# Reading a minibinder interface on a Gemmatimonadota lipoprotein

Our starting design is an 82-residue minibinder that lays its second strand alongside a strand of the target, a lipoprotein from a Gemmatimonadota bacterium.

Target: MARRPFLLTAVALIACWACDWDAVRDASPLTFAIREGYFVDPPPPPPHIALLVATETQYPCMNYWLESELDVVDNILRVSVSDRVRKPENCLTAIGPAQYKVALPVTVGAYTLEFTRHGLTDRYSVTVTESAIEITTQEAHFTRPTAQSFPRVT

Starting design: QDYEVEGDNQVIVNLSDGSFLEFNAGKVLGPEKISLVSRAEAELVSEDDDGNRVYEVTIYNRDDEVLARFYFDRSEGRIRPR

Folding the sequences together gives this model.
């Protein structure tokens, strides 16, 4: 197993932290969708059910990204949302939201989707069937789905 | 390496069946043209009786000039040159 060696100096760490000008704070409301899609780089060839999260705030590049992390325990999908948005190195020249996109390790079944940000928790029931992905709001403070039902494809 | 979202060069395009394709603009266009990308669209150009679909994806700059076109073969989940 090859892991990247981690070489740090106190000066380099301080300079990197102090020079983090490509990140902005964004605590705006978020929208999300759960859709089937293909991530062709790298592949897997079959479609994946993915979570697509977007800020309400619009940015001058369509590829700003929202720092987030997915943690999965049983049927609970926990998304830890940062309020940090990163400016891309290569601006795709269109106005768009900052985004977080991640494949969900789900099959047909029932799941709980949770978003956490600064002590707030939003919670949704997600039902995956052969034909659709259905979303029911349990509690929402800072997120909303773009639809209550998303079609599946074969 | 496990799948991860590459944050700054990825483009999503909607497909007519309600799914999406995410691709890396740098790998399709080369690094020097990434910043020219403004949008992409997909058109279904082939569907067989087994439901296998091929889409033509077109990438545009902000003046709606074509930067590139390629095919996405949905049955194989991969991009191929036009």
């Amino acid at each position: 197993m090859a892991r990247r060696p981690f070489l740090l100096t106190a000066v380099a760490l301080i300079a990197c932290w102090a020079c983090d000008w490509d990140a902005v704070r964004d605590a705006s409301p978020l929208t999300f969708a759960i859709r089937e899609g293909y991530f062709v780089d790298p592949p897997p060839p079959p479609p994946h059910i993915a979570l697509l999260v977007a800020t309400e705030t619009q940015y001058p590049c369509m590829n700003y990204w929202l720092e987030s992390e997915l943690d999965v325990v049983d049927n609970i999908l926990r998304v830890s949302v940062s309020d940090r948005v990163r400016k891309p190195e290569n601006c795709l020249t269109a106005i768009g939201p900052a985004q977080y996109k991640v494949a969900l390790p789900v099959t047909v079944g029932a799941y709980t989707l949770e978003f956490t940000r600064h002590g707030l928790t939003d919670r949704y029931s997600v039902t995956v069937t052969e034909s659709a992905i259905e979303i029911t709001t349990q509690e929402a403070h800072f997120t909303r789905p773009t639809a209550q039902s998303f079609p599946r494809v074969t | 390496q496990d799948y991860e979202v590459e944050g700054d060069n990825q483009v999503i395009v909607n497909l007519s069946d309600g799914s999406f394709l995410e691709f890396n603009a740098g790998k399709v266009l080369g690094p020097e043209k990434i910043s020219l990308v403004s949008r992409a669209e997909a058109e279904l150009v082939s569907e067989d009786d087994d439901g296998n679909r091929v889409y033509e994806v077109t990438i545009y700059n902000r003046d709606d000039e074509v930067l590139a076109r390629f095919y996405f073969d949905r049955s194989e989940g991969r991009i191929r040159p036009r």

Binder F20 and E22 form backbone hydrogen bonds with target E36, Y38 and V40, while binder S35 and V37 meet a target loop at T93. All structures and outcomes here are computed, and none has been confirmed by experiment. Each variant is compared with its parent, the best design so far.

## 1. Y3Q/R62K

Binder loop residue Y3 rests on target A103, and R62 grazes target T93. True or false: Y3Q/R62K weakens predicted binding.

Prediction: False; it barely shifts. Q3 finds no steady partner and K62 still grazes the target, so this tyrosine contact seems dispensable. The parent stays.

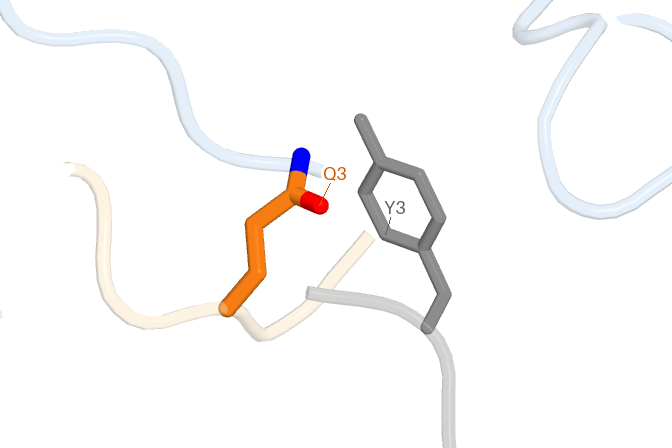
Y3Q, with the old binder overlaid on the new pose and no target residue near enough to draw; close-ups show old side chains gray, new ones orange and target residues blue. Dashes in these pictures mark polar contacts in a single prediction; the text follows the consensus of the predictions, so the two can differ.

## 2. F23H/N24Y

On the binder's second strand, F23 and N24 lightly touch target V40 and D41, respectively. Does F23H/N24Y enhance modelled affinity?

Prediction: No, it is greatly diminished. H23 still brushes the target, Y24 has no steady contact, and some packing elsewhere disappears. These small changes hardly explain so large a drop.

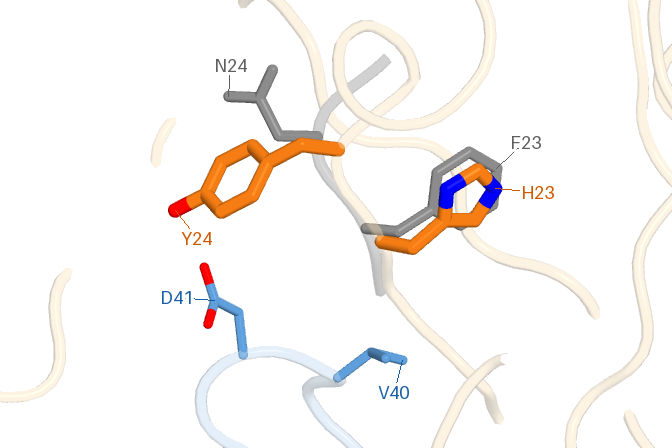
F23H/N24Y beside target V40 and D41.

## 3. D2Y/V5S

In the binder's N-terminal loop, D2 has no steady partner and V5 skims target K101 and V102. Is D2Y/V5S bad news for predicted binding?

Prediction: No, good news: it rises. Y2 packs against target L70, V72 and P105, while S5 lies against target F39 and pairs backbones with target K101. Covering nonpolar surface and adding backbone pairing could both help. This variant becomes the parent.

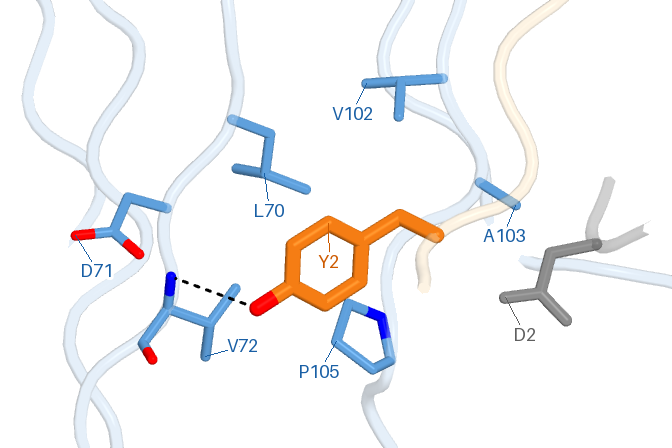
D2Y near target L70, V72 and P105, with the old binder overlaid on the new pose.

## 4. F20L/S35A

Binder F20 nestles among target R35, E36, G37, F39, A50 and L52. The backbone of helix residue S35 hydrogen-bonds to target T93. Is F20L/S35A an improvement or a regression?

Prediction: A large regression. L20 keeps its backbone pairing but packs only against target R35 and L52, and A35 loses the hydrogen bond. Leucine probably underfills a site suited to a flat ring, though either mutation may contribute.

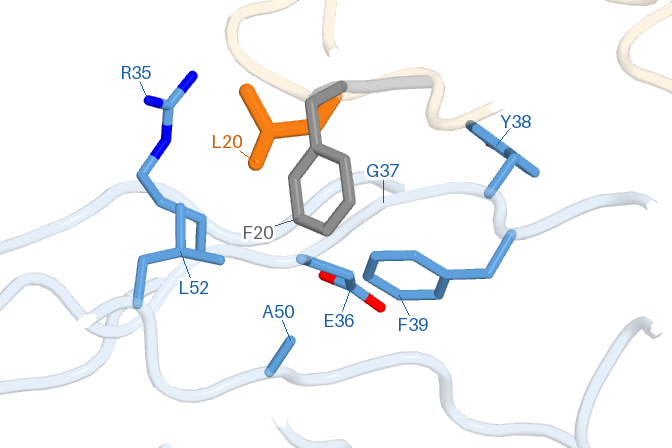
F20L among target R35, G37, F39, A50 and L52.

## 5. L36M/V37I

Binder L36, in the helix, grazes target T93, to which loop residue V37 hydrogen-bonds through its backbone. True or false: L36M/V37I makes a weaker predicted binder.

Prediction: False; little changes. M36 stays peripheral, and I37 keeps the backbone pairing and packs against target L92. Conservative hydrophobic swaps appear tolerated here. The parent stays.

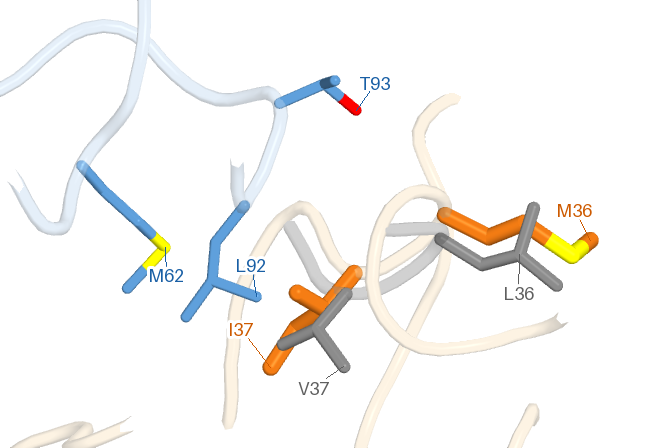
L36M/V37I near target M62, L92 and T93.

## 6. Q10K/E22N

Binder Q10, on the first strand, skims target L92 and K101. E22 pairs with target Y38 and V40 and forms a salt bridge with target K101. Does Q10K/E22N enhance modelled affinity?

Prediction: No, it is comparable. K10 remains marginal. N22 loses the pairing with target V40 but hydrogen-bonds to target K101, suggesting that a neutral polar group can replace the charge. The parent stays.

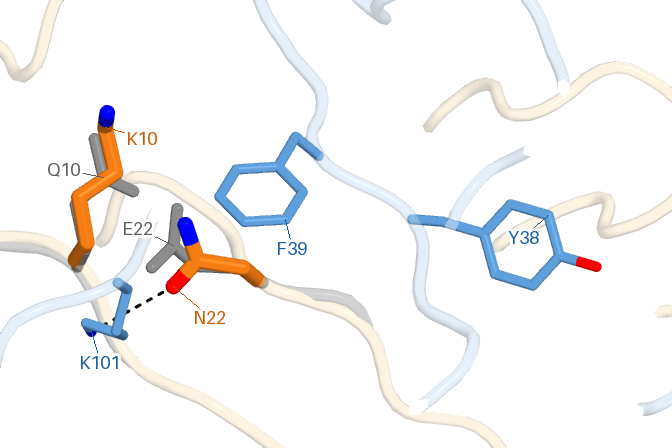
Q10K/E22N with target Y38, F39 and K101.

## 7. E4V/L21T

Binder E4 hydrogen-bonds to target Y100 and lies against it and target V102. L21, on the pairing strand, packs on target V40. Is E4V/L21T bad news for predicted binding?

Prediction: Yes, it suffers. V4 keeps the packing, but its side chain cannot hydrogen-bond. T21 bonds to the backbone of target Y38 while giving up target V40, as does binder E22. Either site could be responsible.

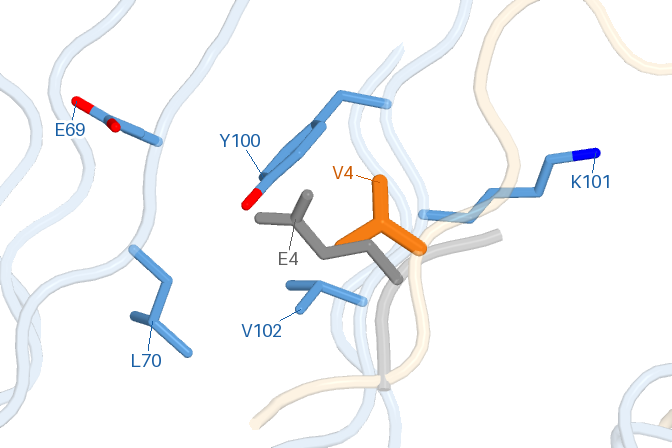
E4V beside target Y100 and V102.

## 8. Q10K/F20Y

Binder Q10 sits at the interface's edge, and F20 fills the site by target G37, F39 and A50. Is Q10K/F20Y an improvement or a regression?

Prediction: A regression. Y20 keeps the same neighbours, so its contacts offer no explanation. Since Q10K was tolerated in variant 6, suspicion falls on the added hydroxyl, which may be costly to bury.

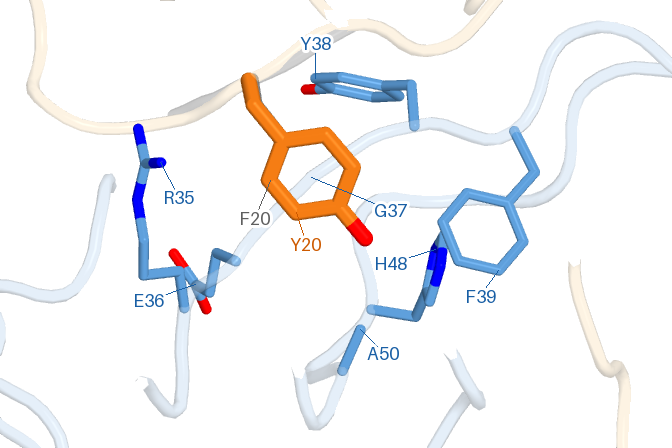
F20Y among target G37, F39, H48 and A50.

## 9. Y2I/I12A

Binder Y2 covers target L70, V72 and P105, and first-strand I12 leans on target K101. True or false: Y2I/I12A weakens predicted binding.

Prediction: False; it holds about steady. I2 packs only against target L70, and A12 barely reaches target K101. Neither large side chain seems essential. The parent stays.

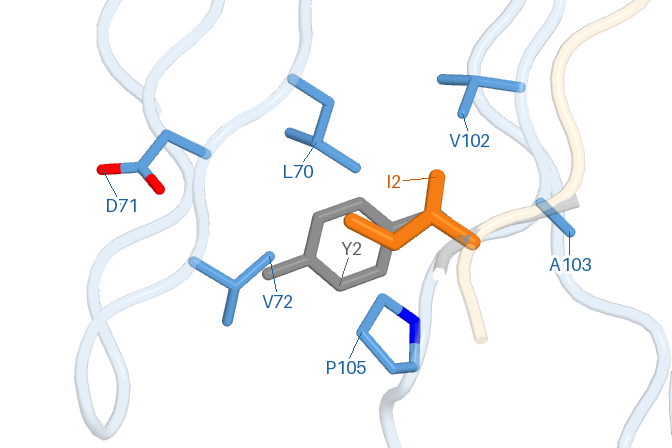
Y2I near target L70, V72 and P105.

## 10. Y2I/Y3R

Next to binder Y2 and its nonpolar patch, Y3 packs on target F39 and pairs backbones with target A103. Does Y2I/Y3R enhance modelled affinity?

Prediction: No, it is comparable. I2 again retains target L70. R3 preserves the tyrosine's contacts and adds packing and a hydrogen bond at target P42; its long aliphatic stem may stand in for the ring. The parent stays.

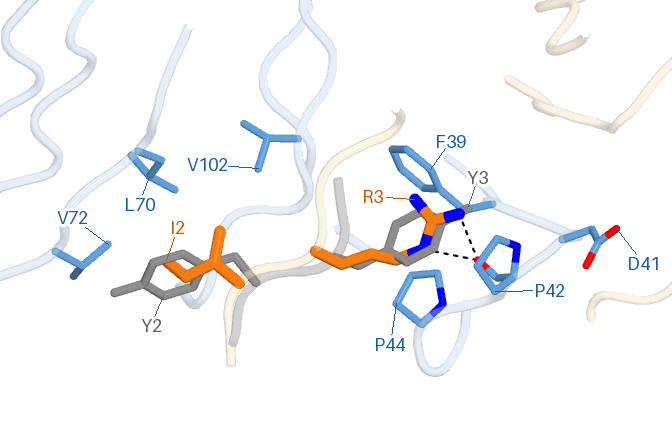
Y2I/Y3R with target F39, P42 and L70.

## 11. N24D/F72R

Binder N24 grazes target D41, and F72, on the fifth strand, packs against target Y38 and V40. Is N24D/F72R bad news for predicted binding?

Prediction: Yes, it falls. D24 and R72 merely brush target V40, which also loses packing from binder L21 and I79. A charge probably disrupts this hydrophobic cluster, although N24D may share the cost.

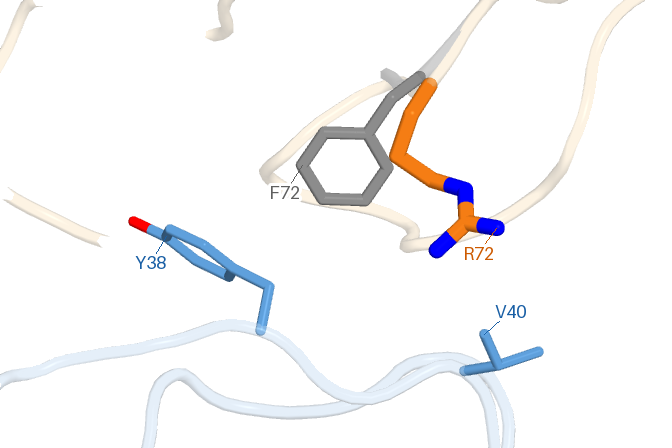
F72R beside target Y38 and V40.

## 12. Y3E/D17N

Binder Y3 engages target F39 and A103, and loop residue D17 rests on target V153. Is Y3E/D17N an improvement or a regression?

Prediction: A regression. E3 only grazes target W65, N17 loosens from target V153, and binder Y2 leaves target L70 and V72. The displaced N-terminus may contribute, but the mutations cannot be separated.

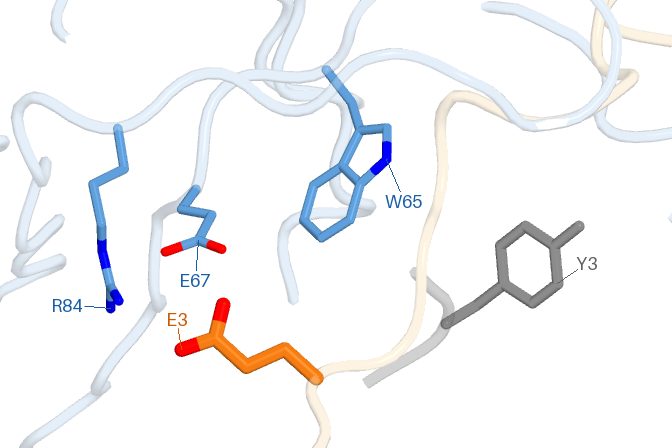
Y3E near target W65, E67 and R84, with the old binder overlaid on the new pose.

## 13. S5L/D17P

Binder S5 pairs backbones with target K101, while D17 contacts target V153. True or false: S5L/D17P makes a weaker predicted binder.

Prediction: True, it is weaker. L5 adds packing on target V102 but loses the pairing, and binder E4 loses its contacts. P17 trades target V153 for a backbone hydrogen bond to target R35. Leucine may crowd the interface, or proline may strain its loop.

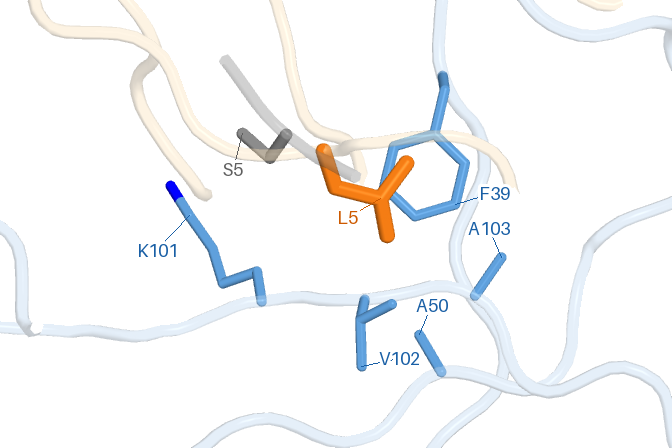
S5L among target F39, K101 and V102.

## 14. Y3R/F72L

Binder Y3 lies on target F39, and F72 covers target Y38 and V40. Does Y3R/F72L enhance modelled affinity?

Prediction: No, it is diminished. Neither new residue holds a steady target contact. Y3R was tolerated in variant 10, so losing the ring at binder position 72 is the likelier cause, in keeping with variant 11.

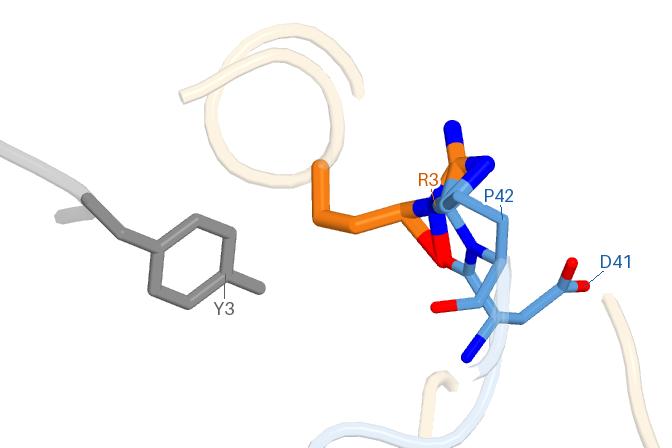
Y3R near target D41 and P42, with the old binder overlaid on the new pose.

## 15. S5Y/S38D

Binder S5 sits against target F39 and K101, and third-strand S38 skims target M62, T93 and A94. Is S5Y/S38D bad news for predicted binding?

Prediction: Yes, it drops. Y5 keeps its backbone pairing but leaves target F39. D38 withdraws from target T93, with which binder V37 also loses a hydrogen bond. Bulk at the first site or charge at the second could be the problem.

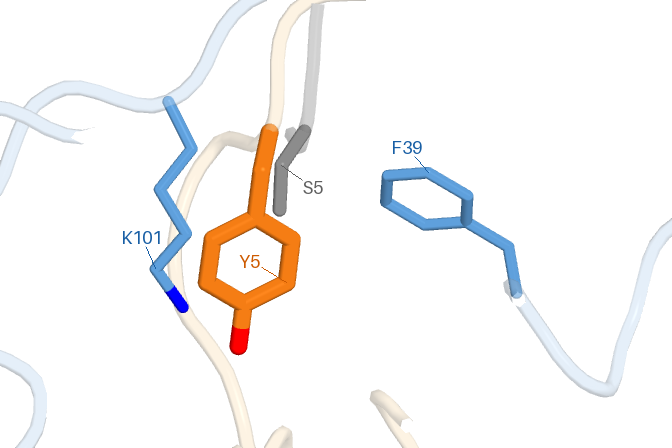
S5Y beside target F39 and K101.

## 16. N9L/D17M

Binder loop residue N9 lightly touches target N63, N90 and L92, and D17 rests on target V153. Is N9L/D17M an improvement or a regression?

Prediction: A regression. L9 packs on target N63 and L92, while M17 only grazes target P151 and T154. The pose shifts and binder Y2 leaves its patch, so the new packing may come at the expense of overall fit.

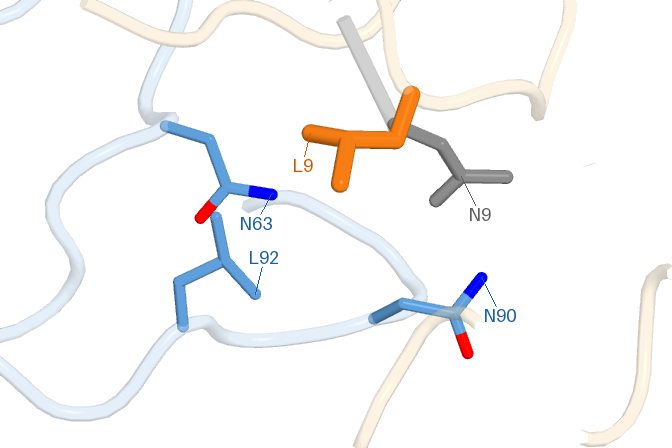
N9L among target N63, N90 and L92.

## 17. Y2L/S5D

Binder Y2 covers the patch at target L70, and S5 pairs with target K101. True or false: Y2L/S5D weakens predicted binding.

Prediction: False; it hardly moves. Yet L2 and D5 have no steady contacts, and binder Y3 detaches from target F39 and A103. The contacts leave this unexplained, which cautions against treating the N-terminus as an essential anchor. The parent stays.

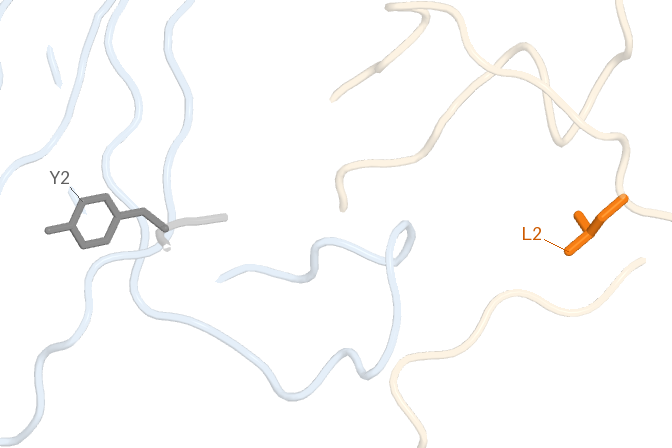
Y2L, with the old binder overlaid on the new pose and no target residue near enough to draw.

## 18. L21P/F23Y

On the binder's pairing strand, L21 packs against target V40 and F23 brushes it. Does L21P/F23Y enhance modelled affinity?

Prediction: No, it is greatly diminished, and no reliable pose emerges. Proline lacks an amide hydrogen and fits strands poorly, so it may distort this one. Variant 2 also replaced binder F23 and fell sharply, so F23Y remains a suspect too.

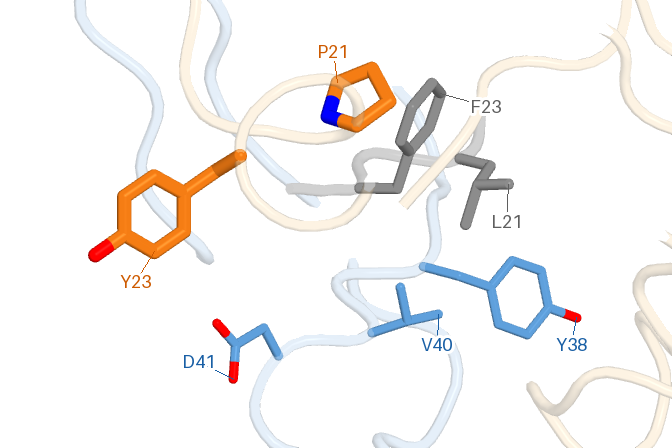
L21P/F23Y overlaid on the parent's pose, near target Y38, V40 and D41.

## 19. S19Y/G77N

Binder S19, on the pairing strand, contacts target E36. G77, on the sixth strand, skims target Y38 and V40. Is S19Y/G77N bad news for predicted binding?

Prediction: No, good news: it rises. Y19 spreads over target E36, G37, Y38, P47 and V153. N77 packs on target Y38 and P46 and hydrogen-bonds to the backbone of target F39. Both larger side chains plausibly fill unused space around target Y38. This variant is kept.

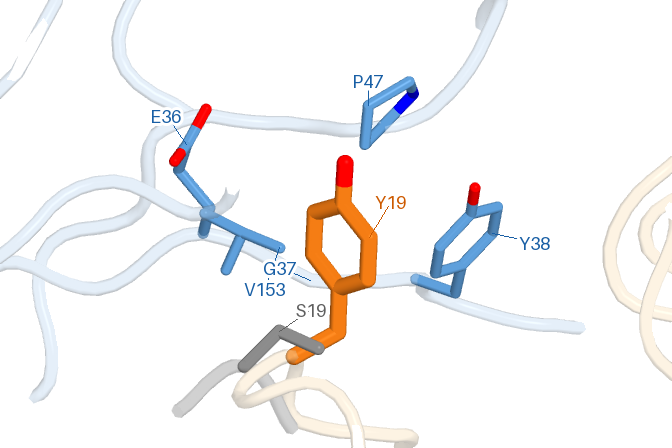
S19Y against target E36, G37, Y38, P47 and V153.

## What does this target want from a binder?

The best design carries D2Y/V5S/S19Y/G77N. It is predicted to bind far better than the start, with a confidently modelled interface.

Final design: QYYESEGDNQVIVNLSDGYFLEFNAGKVLGPEKISLVSRAEAELVSEDDDGNRVYEVTIYNRDDEVLARFYFDRSENRIRPR

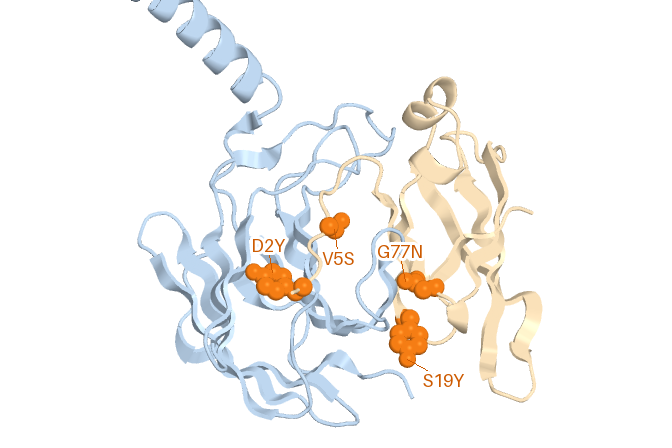
The whole final complex, with the target pale blue, the binder pale orange and side chains that differ from the start as orange spheres.

Since mutations came in pairs, individual preferences remain inferences. The predictions favor a binder strand paired with target E36 through V40, with phenylalanine at binder position 20 and a polar partner for target K101 at 22. Around target Y38 and V40, they favor hydrophobic binder L21, F72 and I79, supplemented by aromatic Y19 and hydrogen-bonding N77. Binder V37, or isoleucine there, holds backbone contact with target T93.

The binder's N-terminus is more forgiving, though the best design has a ring at position 2, glutamate at 4 bonded to target Y100, and small serine at 5. On the binder, the predictions argue against proline in the pairing strand, replacing F20, F23 or F72, and bulk at position 5. Variants changing binder D17 also fare worse, for uncertain reasons.